The surface that this binder covers is a strongly acidic stretch of helix and neighbouring loops, with a patch of tyrosine, leucine and proline side chains among the charges. It belongs to TsaE, a tRNA threonylcarbamoyladenosine biosynthesis protein from Tepidicaulis.

Target sequence: MMDEQVILPDMTGAYEAVLPDEAATRALGRALAGLVEPGDLIALWGDLGMGKSVLARALIQEAQRLAGGQVEDVPSPTFTLVQTYEAGGLSLAHFDLYRIGAPEEIYELGLDEALETGAALIEWPGRLEDLLPEERLDILIEERDKERAARLKGPARLIEGVRAALRQKRPAGEK

Starting binder, a 74-residue minibinder: SRELRLVLAELRFFIRWNKRNLRKSGRPDPGLDASIAELEALRAELLRDESPETTRRIRERTREIVRGINAAAR

Predicted complex (target, then binder):
């Protein structure tokens, strides 16, 4: 049975970026790659197929490219729940909590260590319920009026950085 | 026990996470200070009494404290 109980974050005042295609989703991920710092927790909201994994992969791969190392394949860790990547001195932990048993299990998966040395990207963050830390970047990817969009709410540093990066790369004639 | 390990890991995370956030803000937050202190006391109590009953009680109390922290940050 599909669980339609989705507790969405309060996105009042969120910055919105239109995602007309998958390339735009990747561009958002790449913009974030240049901005993330240790301690950044990024919660990726949205239904199956909205592009959460595409965004996470683009972020991690761009961070590795910027660091000059090997750029790895980044599949969603649906069964392992977490996979960690190194981008120079920055650790990037990619969580997919769809199958997590109990919310507190995330702490044995190394969330604490991940946030000390880098950033955490969390798919299906609602599975953490009350344990999802409030100090975070929320990215909600959803389809609206036949167009996909991302809404971002969180630390001003990340929001303004993304806004600046996407402005530089946005093609003329947005629909 | 597994439950004991999970509750200790949860306590450790929220103690360190909220201390980090308090330091980064650079501003006094007596409510957050009190919450961190209570989490530290719960961890110390659990390390002294690792019974399943104490573990479950502390797990429940930890969740209440975290909910309060999250609500205040909203």
């Amino acid at each position: 049975m599909m669980d339609e109980q989705v507790i969405l974050p309060d996105m009042t005042g969120a910055y919105e970026a239109v995602l007309p295609d998958e390339a735009a989703t990747r561009a958002l991920g790449r913009a974030l790659a240049g901005l993330v710092e240790p301690g950044d927790l990024i919660a990726l909201w949205g239904d199956l197929g909205m592009g959460k994994s595409v965004l996470a992969r683009a972020l991690i791969q761009e961070a590795q490219r910027l660091a000059g190392g090997q750029v790895e394949d980044v599949p969603s860790p649906t069964f392992t729940l977490v996979q960690t990547y190194e981008a120079g001195g920055l650790s990037l932990a990619h969580f997919d909590l769809y199958r997590i048993g109990a919310p507190e299990e995330i702490y044995e998966l190394g969330l604490d260590e991940a946030l000390e040395t880098g950033a955490a990207l969390i798919e299906w963050p609602g599975r953490l319920e009350d344990l999802l830390p409030e100090e975070r970047l929320d990215i909600l990817i959803e389809e609206r009026d036949k167009e996909r969009a991302a809404r971002l709410k969180g630390p001003a540093r990340l929001i303004e950085g993304v806004r600046a990066a996407l402005r530089q790369k946005r093609p003329a004639g947005e629909k | 026990s597994r439950e004991l390990r999970l509750v200790l890991a949860e306590l450790r995370f929220f103690i360190r996470w909220n201390k980090r956030n308090l330091r980064k803000s650079g501003r006094p937050d007596p409510g957050l200070d009190a919450s961190i202190a209570e989490l530290e006391a719960l961890r110390a109590e659990l390390l002294r009494d690792e019974s399943p009953e104490t573990t479950r009680r502390i797990r429940e109390r930890t969740r209440e404290i975290v909910r309060g922290i999250n609500a205040a940050a909203r």

The binder's first helix lies across the target's Y107, L111, L115, L131 and P133, while its third helix reaches E104 and the loop from D130 to E134. Every structure here, and every gain, loss or tie, is a computational estimate rather than a measurement. Each variant carries one substitution in the binder and is compared with the current lead, which at first is the starting design.

## F14M

Binder residue F14, in the first helix, rests against the target's Y107 and L131. Would you expect F14M to destabilise the complex?

Yes, the complex is likely destabilised, and the starting design stays. The variant cannot be placed on the target with confidence, so there are no new contacts to read. Methionine is hydrophobic but flexible, and it may be a poor stand-in for a rigid, flat ring.

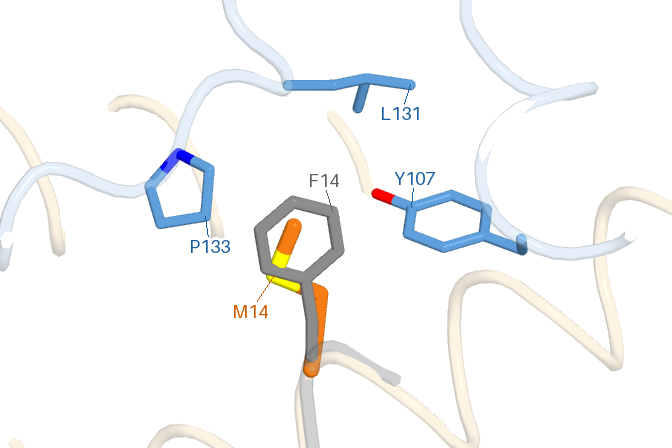
F14M beside target residues Y107, L131 and P133, with the old side chain in gray, the new one in orange and the target's residues in blue. These views use one predicted model apiece and draw its polar contacts as dashes; the discussion ignores those that don't recur across predictions.

## L6G

L6, earlier in the same helix, lies against the target's E104, E105 and E108. Is the L6G variant predicted to bind more weakly than the current lead, or more strongly?

Probably neither: the two are modelled as roughly equal, and the lead is unchanged. Glycine only grazes E104 and E108, and the binder's R5 loses its salt bridge to E108. A leucine among glutamates apparently contributes little that the interface cannot spare.

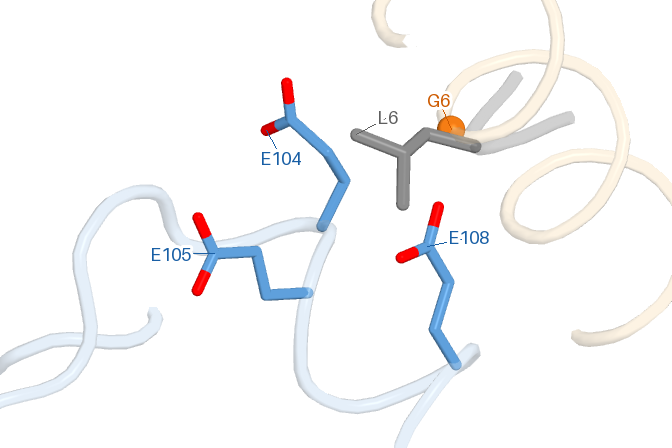
L6G with target residues E104, E105 and E108.

## R16Q

R16, in the first helix, forms salt bridges with the target's D112 and E116. What is R16Q likely to do to predicted binding?

Likely nothing, so it is not adopted. Glutamine makes only glancing contact with E116, and the binder's L6 loses touch with the target's E104 and E105. Exposed salt bridges often gain little over the same charges dissolved in water, which may be why these are dispensable.

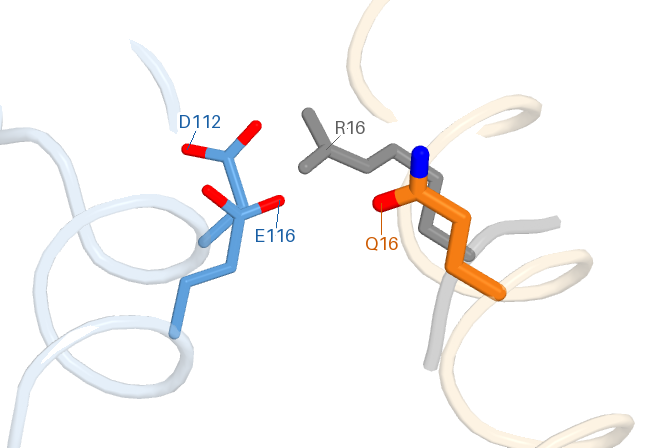
R16Q with target residues D112 and E116.

## L6N

L6N puts a small polar amide in place of the leucine that meets the target's E104, E105 and E108. Would you expect it to be affinity-enhancing, affinity-reducing or affinity-neutral?

It is predicted to be affinity-reducing, and is dropped. No reliable bound arrangement emerges. Lost bulk is an unlikely cause, because glycine is tolerated here. Asparagine favors helices poorly, but so does glycine, and the result has no clear explanation.

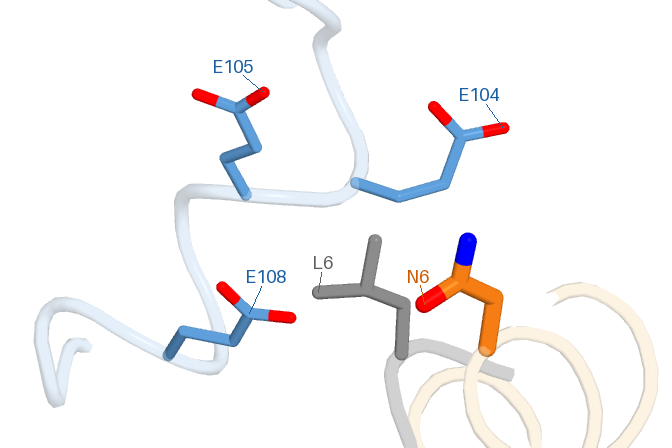
L6N with target residues E104, E105 and E108.

## E10D

The binder's E10, in the first helix, touches the target's Y107 and L131 and sits near the like charge of E104. Does computed binding go down after E10D?

Yes, it is predicted to go down, and the lead stays as it is. The model finds no convincing placement for this variant. Aspartate keeps the negative charge while offering less carbon for packing and less support for a helix, any of which could count against it.

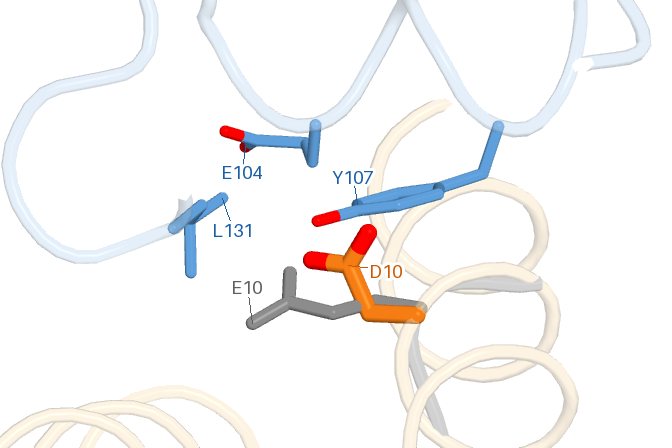
E10D, overlaid on the earlier design's pose, with target residues E104, Y107 and L131.

## E10A

E10A trims the same glutamate, next to the target's E104, Y107 and L131, to a methyl group. How well is the binder expected to bind afterwards?

Probably far better than before, and this variant becomes the current lead. A10 sits against E104 and Y107. Elsewhere the binder's R20 gains a hydrogen bond to the backbone of L115, R59 settles against E104 and R63 gains a salt bridge to E129, although R67 loses some contact with D130.

The likely cause is the removal of a carboxylate that repels E104 and crowds a hydrophobic patch. Aspartate shortens the side chain without removing the charge, whereas alanine removes it and also suits a helix.

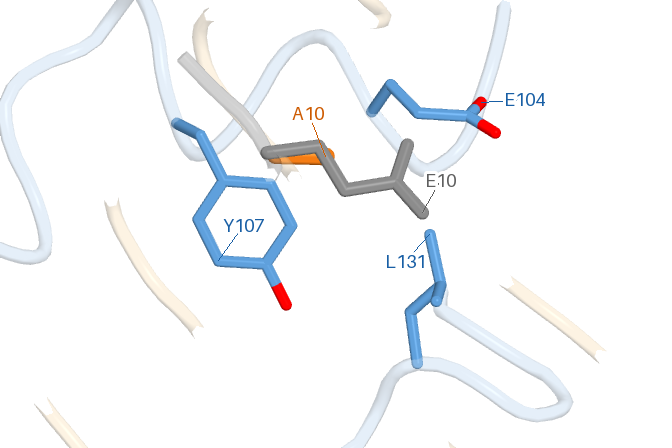
E10A with target residues E104, Y107 and L131.

## R5K

In the lead, which now carries E10A, R5 near the start of the first helix forms a salt bridge with the target's E108. Would you expect R5K to destabilise the complex?

No, stability likely stays the same, and arginine is retained. Lysine hardly reaches E108, but the binder's R2 picks up a salt bridge to it. Neighbouring positive residues seem able to cover for one another at this end of the helix.

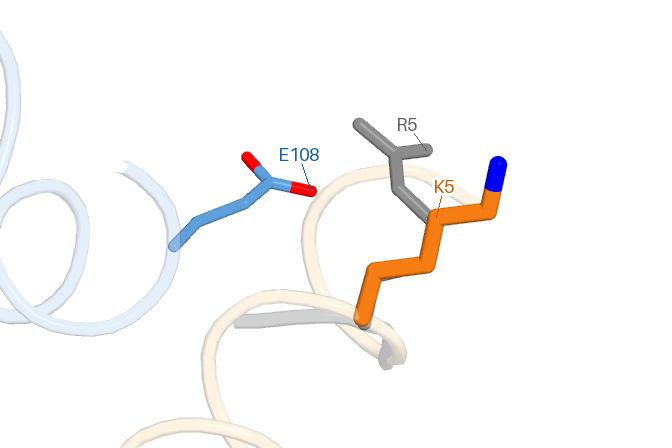
R5K with target residue E108.

## F14V

The binder's F14 now contacts the target's Y107, L131 and P133. Is the F14V variant predicted to bind more weakly than the current lead, or more strongly?

Much more weakly, by the prediction, so it is set aside. Valine just brushes Y107 and reaches neither L131 nor P133. The binder's R20 also loses its hydrogen bond to the L115 backbone. Taken with methionine, this suggests that hydrophobicity alone is insufficient and that the site needs a broad ring to fill it.

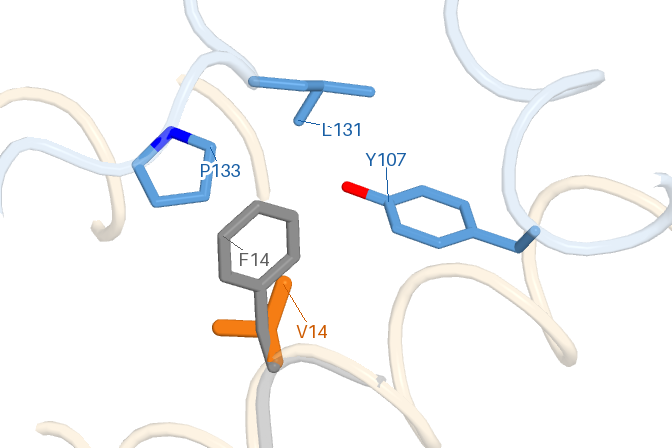
F14V with target residues Y107, L131 and P133.

## W17K

W17, further along the first helix, lies over the target's L115, P133 and E135. What is W17K likely to do to predicted binding?

Likely diminish it greatly, and tryptophan stays. Lysine forms a salt bridge with E135, and the binder's R20 gains one with E116. However, the packing on L115 and P133 disappears, along with hydrogen bonds from the binder's R20 and N70 to the target backbone at L115, L132 and E134. Even on an acidic target, new charge pairs appear to be poor compensation for uncovering hydrophobic surface.

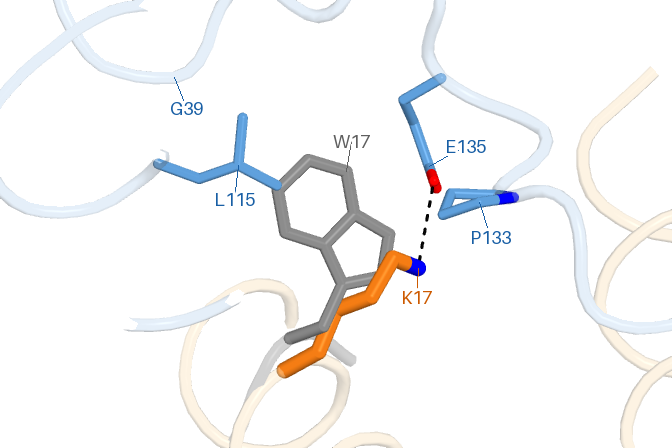
W17K with target residues G39, L115, P133 and E135.

## L6W

L6W places the largest side chain where the binder's leucine meets the target's E104, E105 and E108. Would you expect it to be affinity-enhancing, affinity-reducing or affinity-neutral?

It is computed to be about neutral, and is not carried forward. Tryptophan keeps those contacts, extends to G101 and A102, and donates a hydrogen bond to E108, while the binder's R2 loses a salt bridge to E105. With glycine and tryptophan both near neutral, contact area at this polar edge seems to matter little.

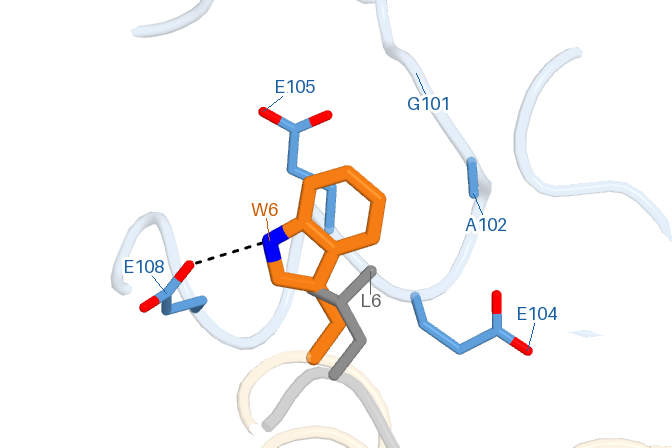
L6W with target residues G101, A102, E104, E105 and E108.

## R16Y

The binder's R16 still pairs with the target's D112 and E116. Does computed binding go down after R16Y?

No, it is predicted to go up, and the new lead carries both E10A and R16Y. Tyrosine lies against D112 and E116 and forms a hydrogen bond with E116. The binder's A9 gains contact with E108 and R12 bonds to the Y107 backbone, while R20 gives up its bond to L115.

Glutamine has already suggested that the charge is optional. Tyrosine plausibly does better because its ring covers surface that glutamine leaves open, while its hydroxyl suits the acidic surroundings.

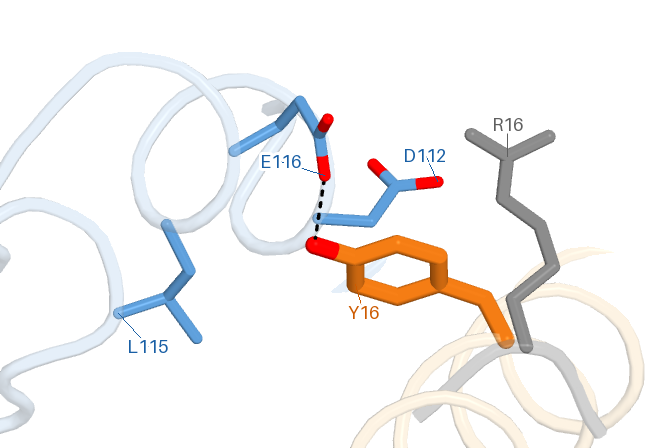
R16Y with target residues D112, L115 and E116.

## A9V

A9, in the first helix, sits against the target's Y107 and E108. After A9V, how well is the binder expected to bind?

Probably much less well than before, so alanine is kept. Valine touches the same residues, and the contacts alone do not explain the drop. The helix may lie too close to the target here for a branched side chain, and valine also favors helices less than alanine does.

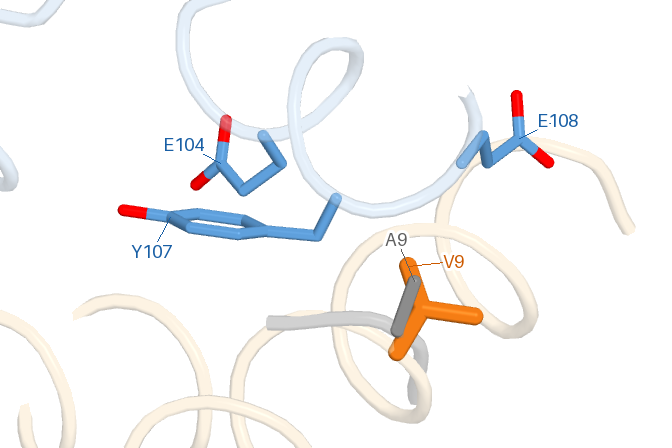
A9V with target residues E104, Y107 and E108.

## R20Q

R20, late in the first helix, donates a hydrogen bond to the backbone of the target's P38. Would you expect R20Q to destabilise the complex?

Yes, the complex is likely destabilised, and the lead stands. Glutamine makes no lasting contact with the target, and the binder's Y16 loses its hydrogen bond to E116. Arginine's length probably lets it reach a loop that glutamine cannot.

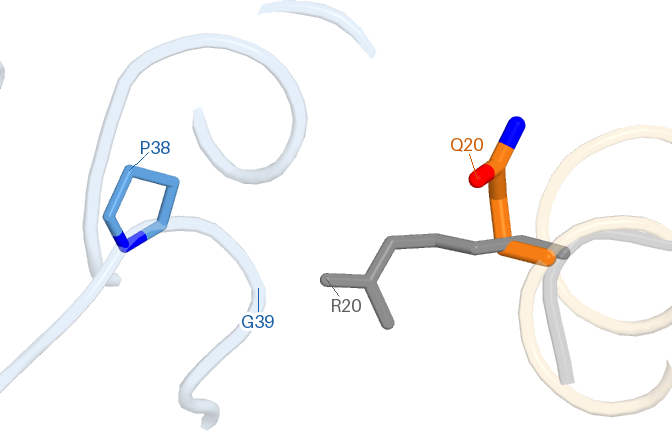
R20Q with target residues P38 and G39.

## R67L

R67, in the binder's third helix, forms a salt bridge with the target's D130. Is the R67L variant predicted to bind more weakly than the current lead, or more strongly?

More weakly, as modelled, and it is not kept. Leucine still touches D130 but cannot pair with its charge, and the binder's R59 loses packing against E104. Unlike the salt bridges at position 16, this one appears to matter, perhaps because it helps hold the third helix against the loop.

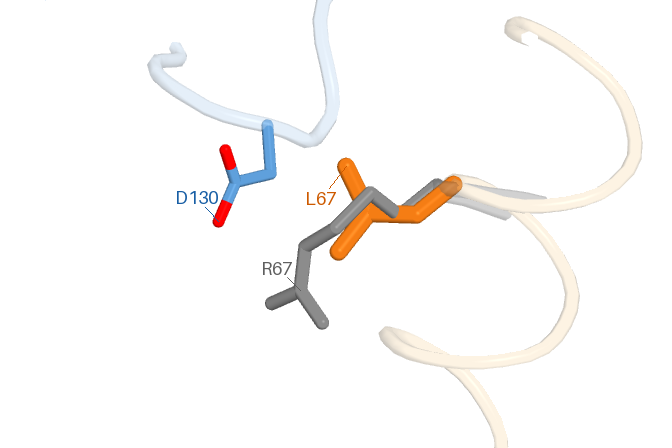
R67L with target residue D130.

## F14W

F14W enlarges the binder ring that rests on the target's Y107, L131 and P133. What is it likely to do to predicted binding?

Likely enhance it, and F14W joins E10A and R16Y in the current lead. Tryptophan packs against Y107 and P133 and adds a hydrogen bond to Y107, though it no longer contacts L131. The binder's Y16 gains a bond to the E116 backbone, while R63 loses its salt bridge to E129.

The variants at this position agree with a preference for aromatic rings. Methionine and valine fall short, whereas tryptophan keeps a flat face and adds a hydrogen-bond donor.

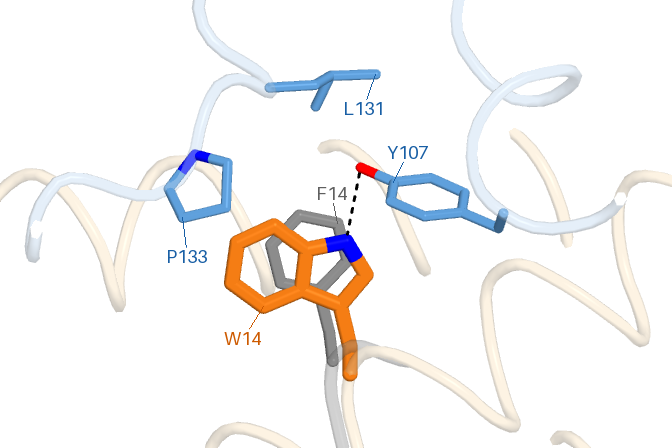
F14W with target residues Y107, L131 and P133.

## R12K

R12, in the binder's first helix, forms a salt bridge with the target's D112 and a hydrogen bond to the Y107 backbone. Would you expect R12K to be affinity-enhancing, affinity-reducing or affinity-neutral?

The prediction is roughly neutral, so the lead keeps its arginine. Lysine preserves the salt bridge but not the backbone bond, and the binder's Y16 loses its bond to the E116 backbone. Either positive side chain seems adequate opposite D112.

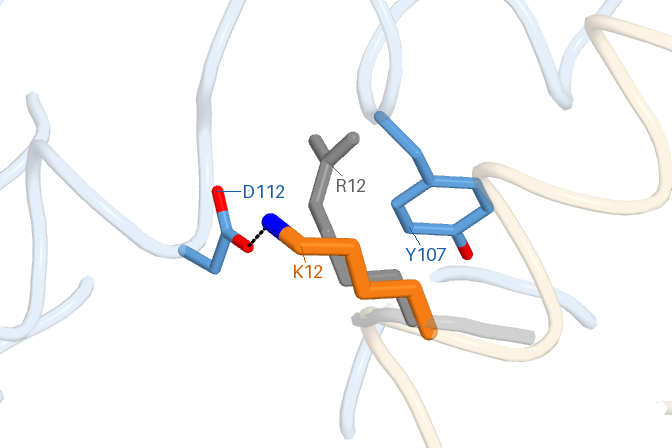
R12K with target residues Y107 and D112.

## F13D

F13, in the middle of the binder's first helix, contacts the target's Y107, L111, D112, L115 and P133. Does computed binding go down after F13D?

Yes, it is predicted to fall sharply, and the lead is unchanged. The variant has no dependable position on the target. Aspartate removes the ring from the hydrophobic patch and would put a negative charge near D112, and both effects probably contribute.

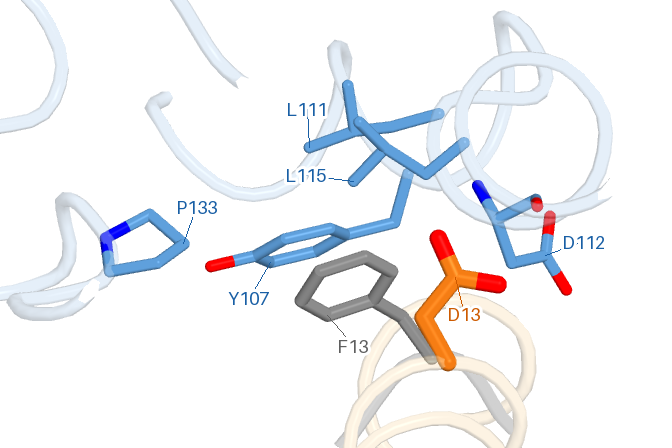
F13D, overlaid on the earlier design's pose, with target residues Y107, L111, D112, L115 and P133.

## What this target asks of a binder

The best design overall carries E10A, F14W and R16Y. It is predicted to bind far better than the starting design, with a confidently modelled interface.

Final binder: SRELRLVLAALRFWIYWNKRNLRKSGRPDPGLDASIAELEALRAELLRDESPETTRRIRERTREIVRGINAAAR

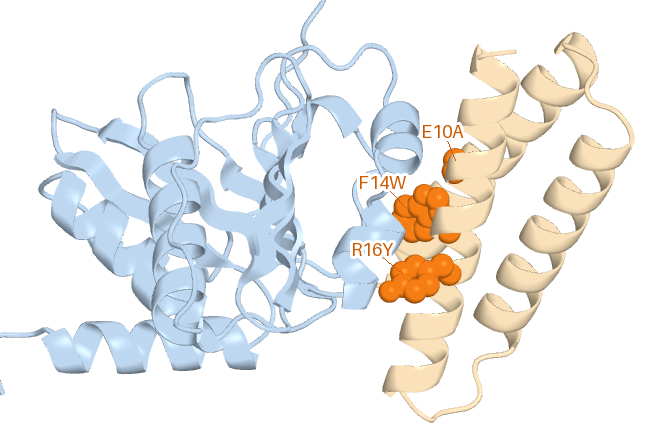
The whole final complex, with the target in pale blue, the binder in pale orange and the side chains that differ from the start as orange spheres.

The predictions favor an aromatic core at binder positions 13, 14 and 17, covering the target's patch around Y107, L115 and P133. Phenylalanine serves at 13 and tryptophan at 14 and 17. Beside this core they favor alanine at 9 and 10, where the helix passes Y107, and tyrosine at 16, against D112 and E116.

Around the edge they favor arginine at 20, reaching the target's P38 backbone, and at 67, pairing with D130. Lysine does about as well as arginine at 5 and 12, and position 6 accepts very different sizes, though asparagine fares worse. The binder's R59, R63 and N70 also contact the target but are untested.

The predictions argue against an acid at position 10, valine at 9, a non-aromatic side chain at 14, and trading the rings at 13 or 17 for charges. Extra contacts or salt bridges do not by themselves bring a computed gain. The best-rated design keeps the hydrophobic patch covered and avoids placing a negative charge against the target's E104.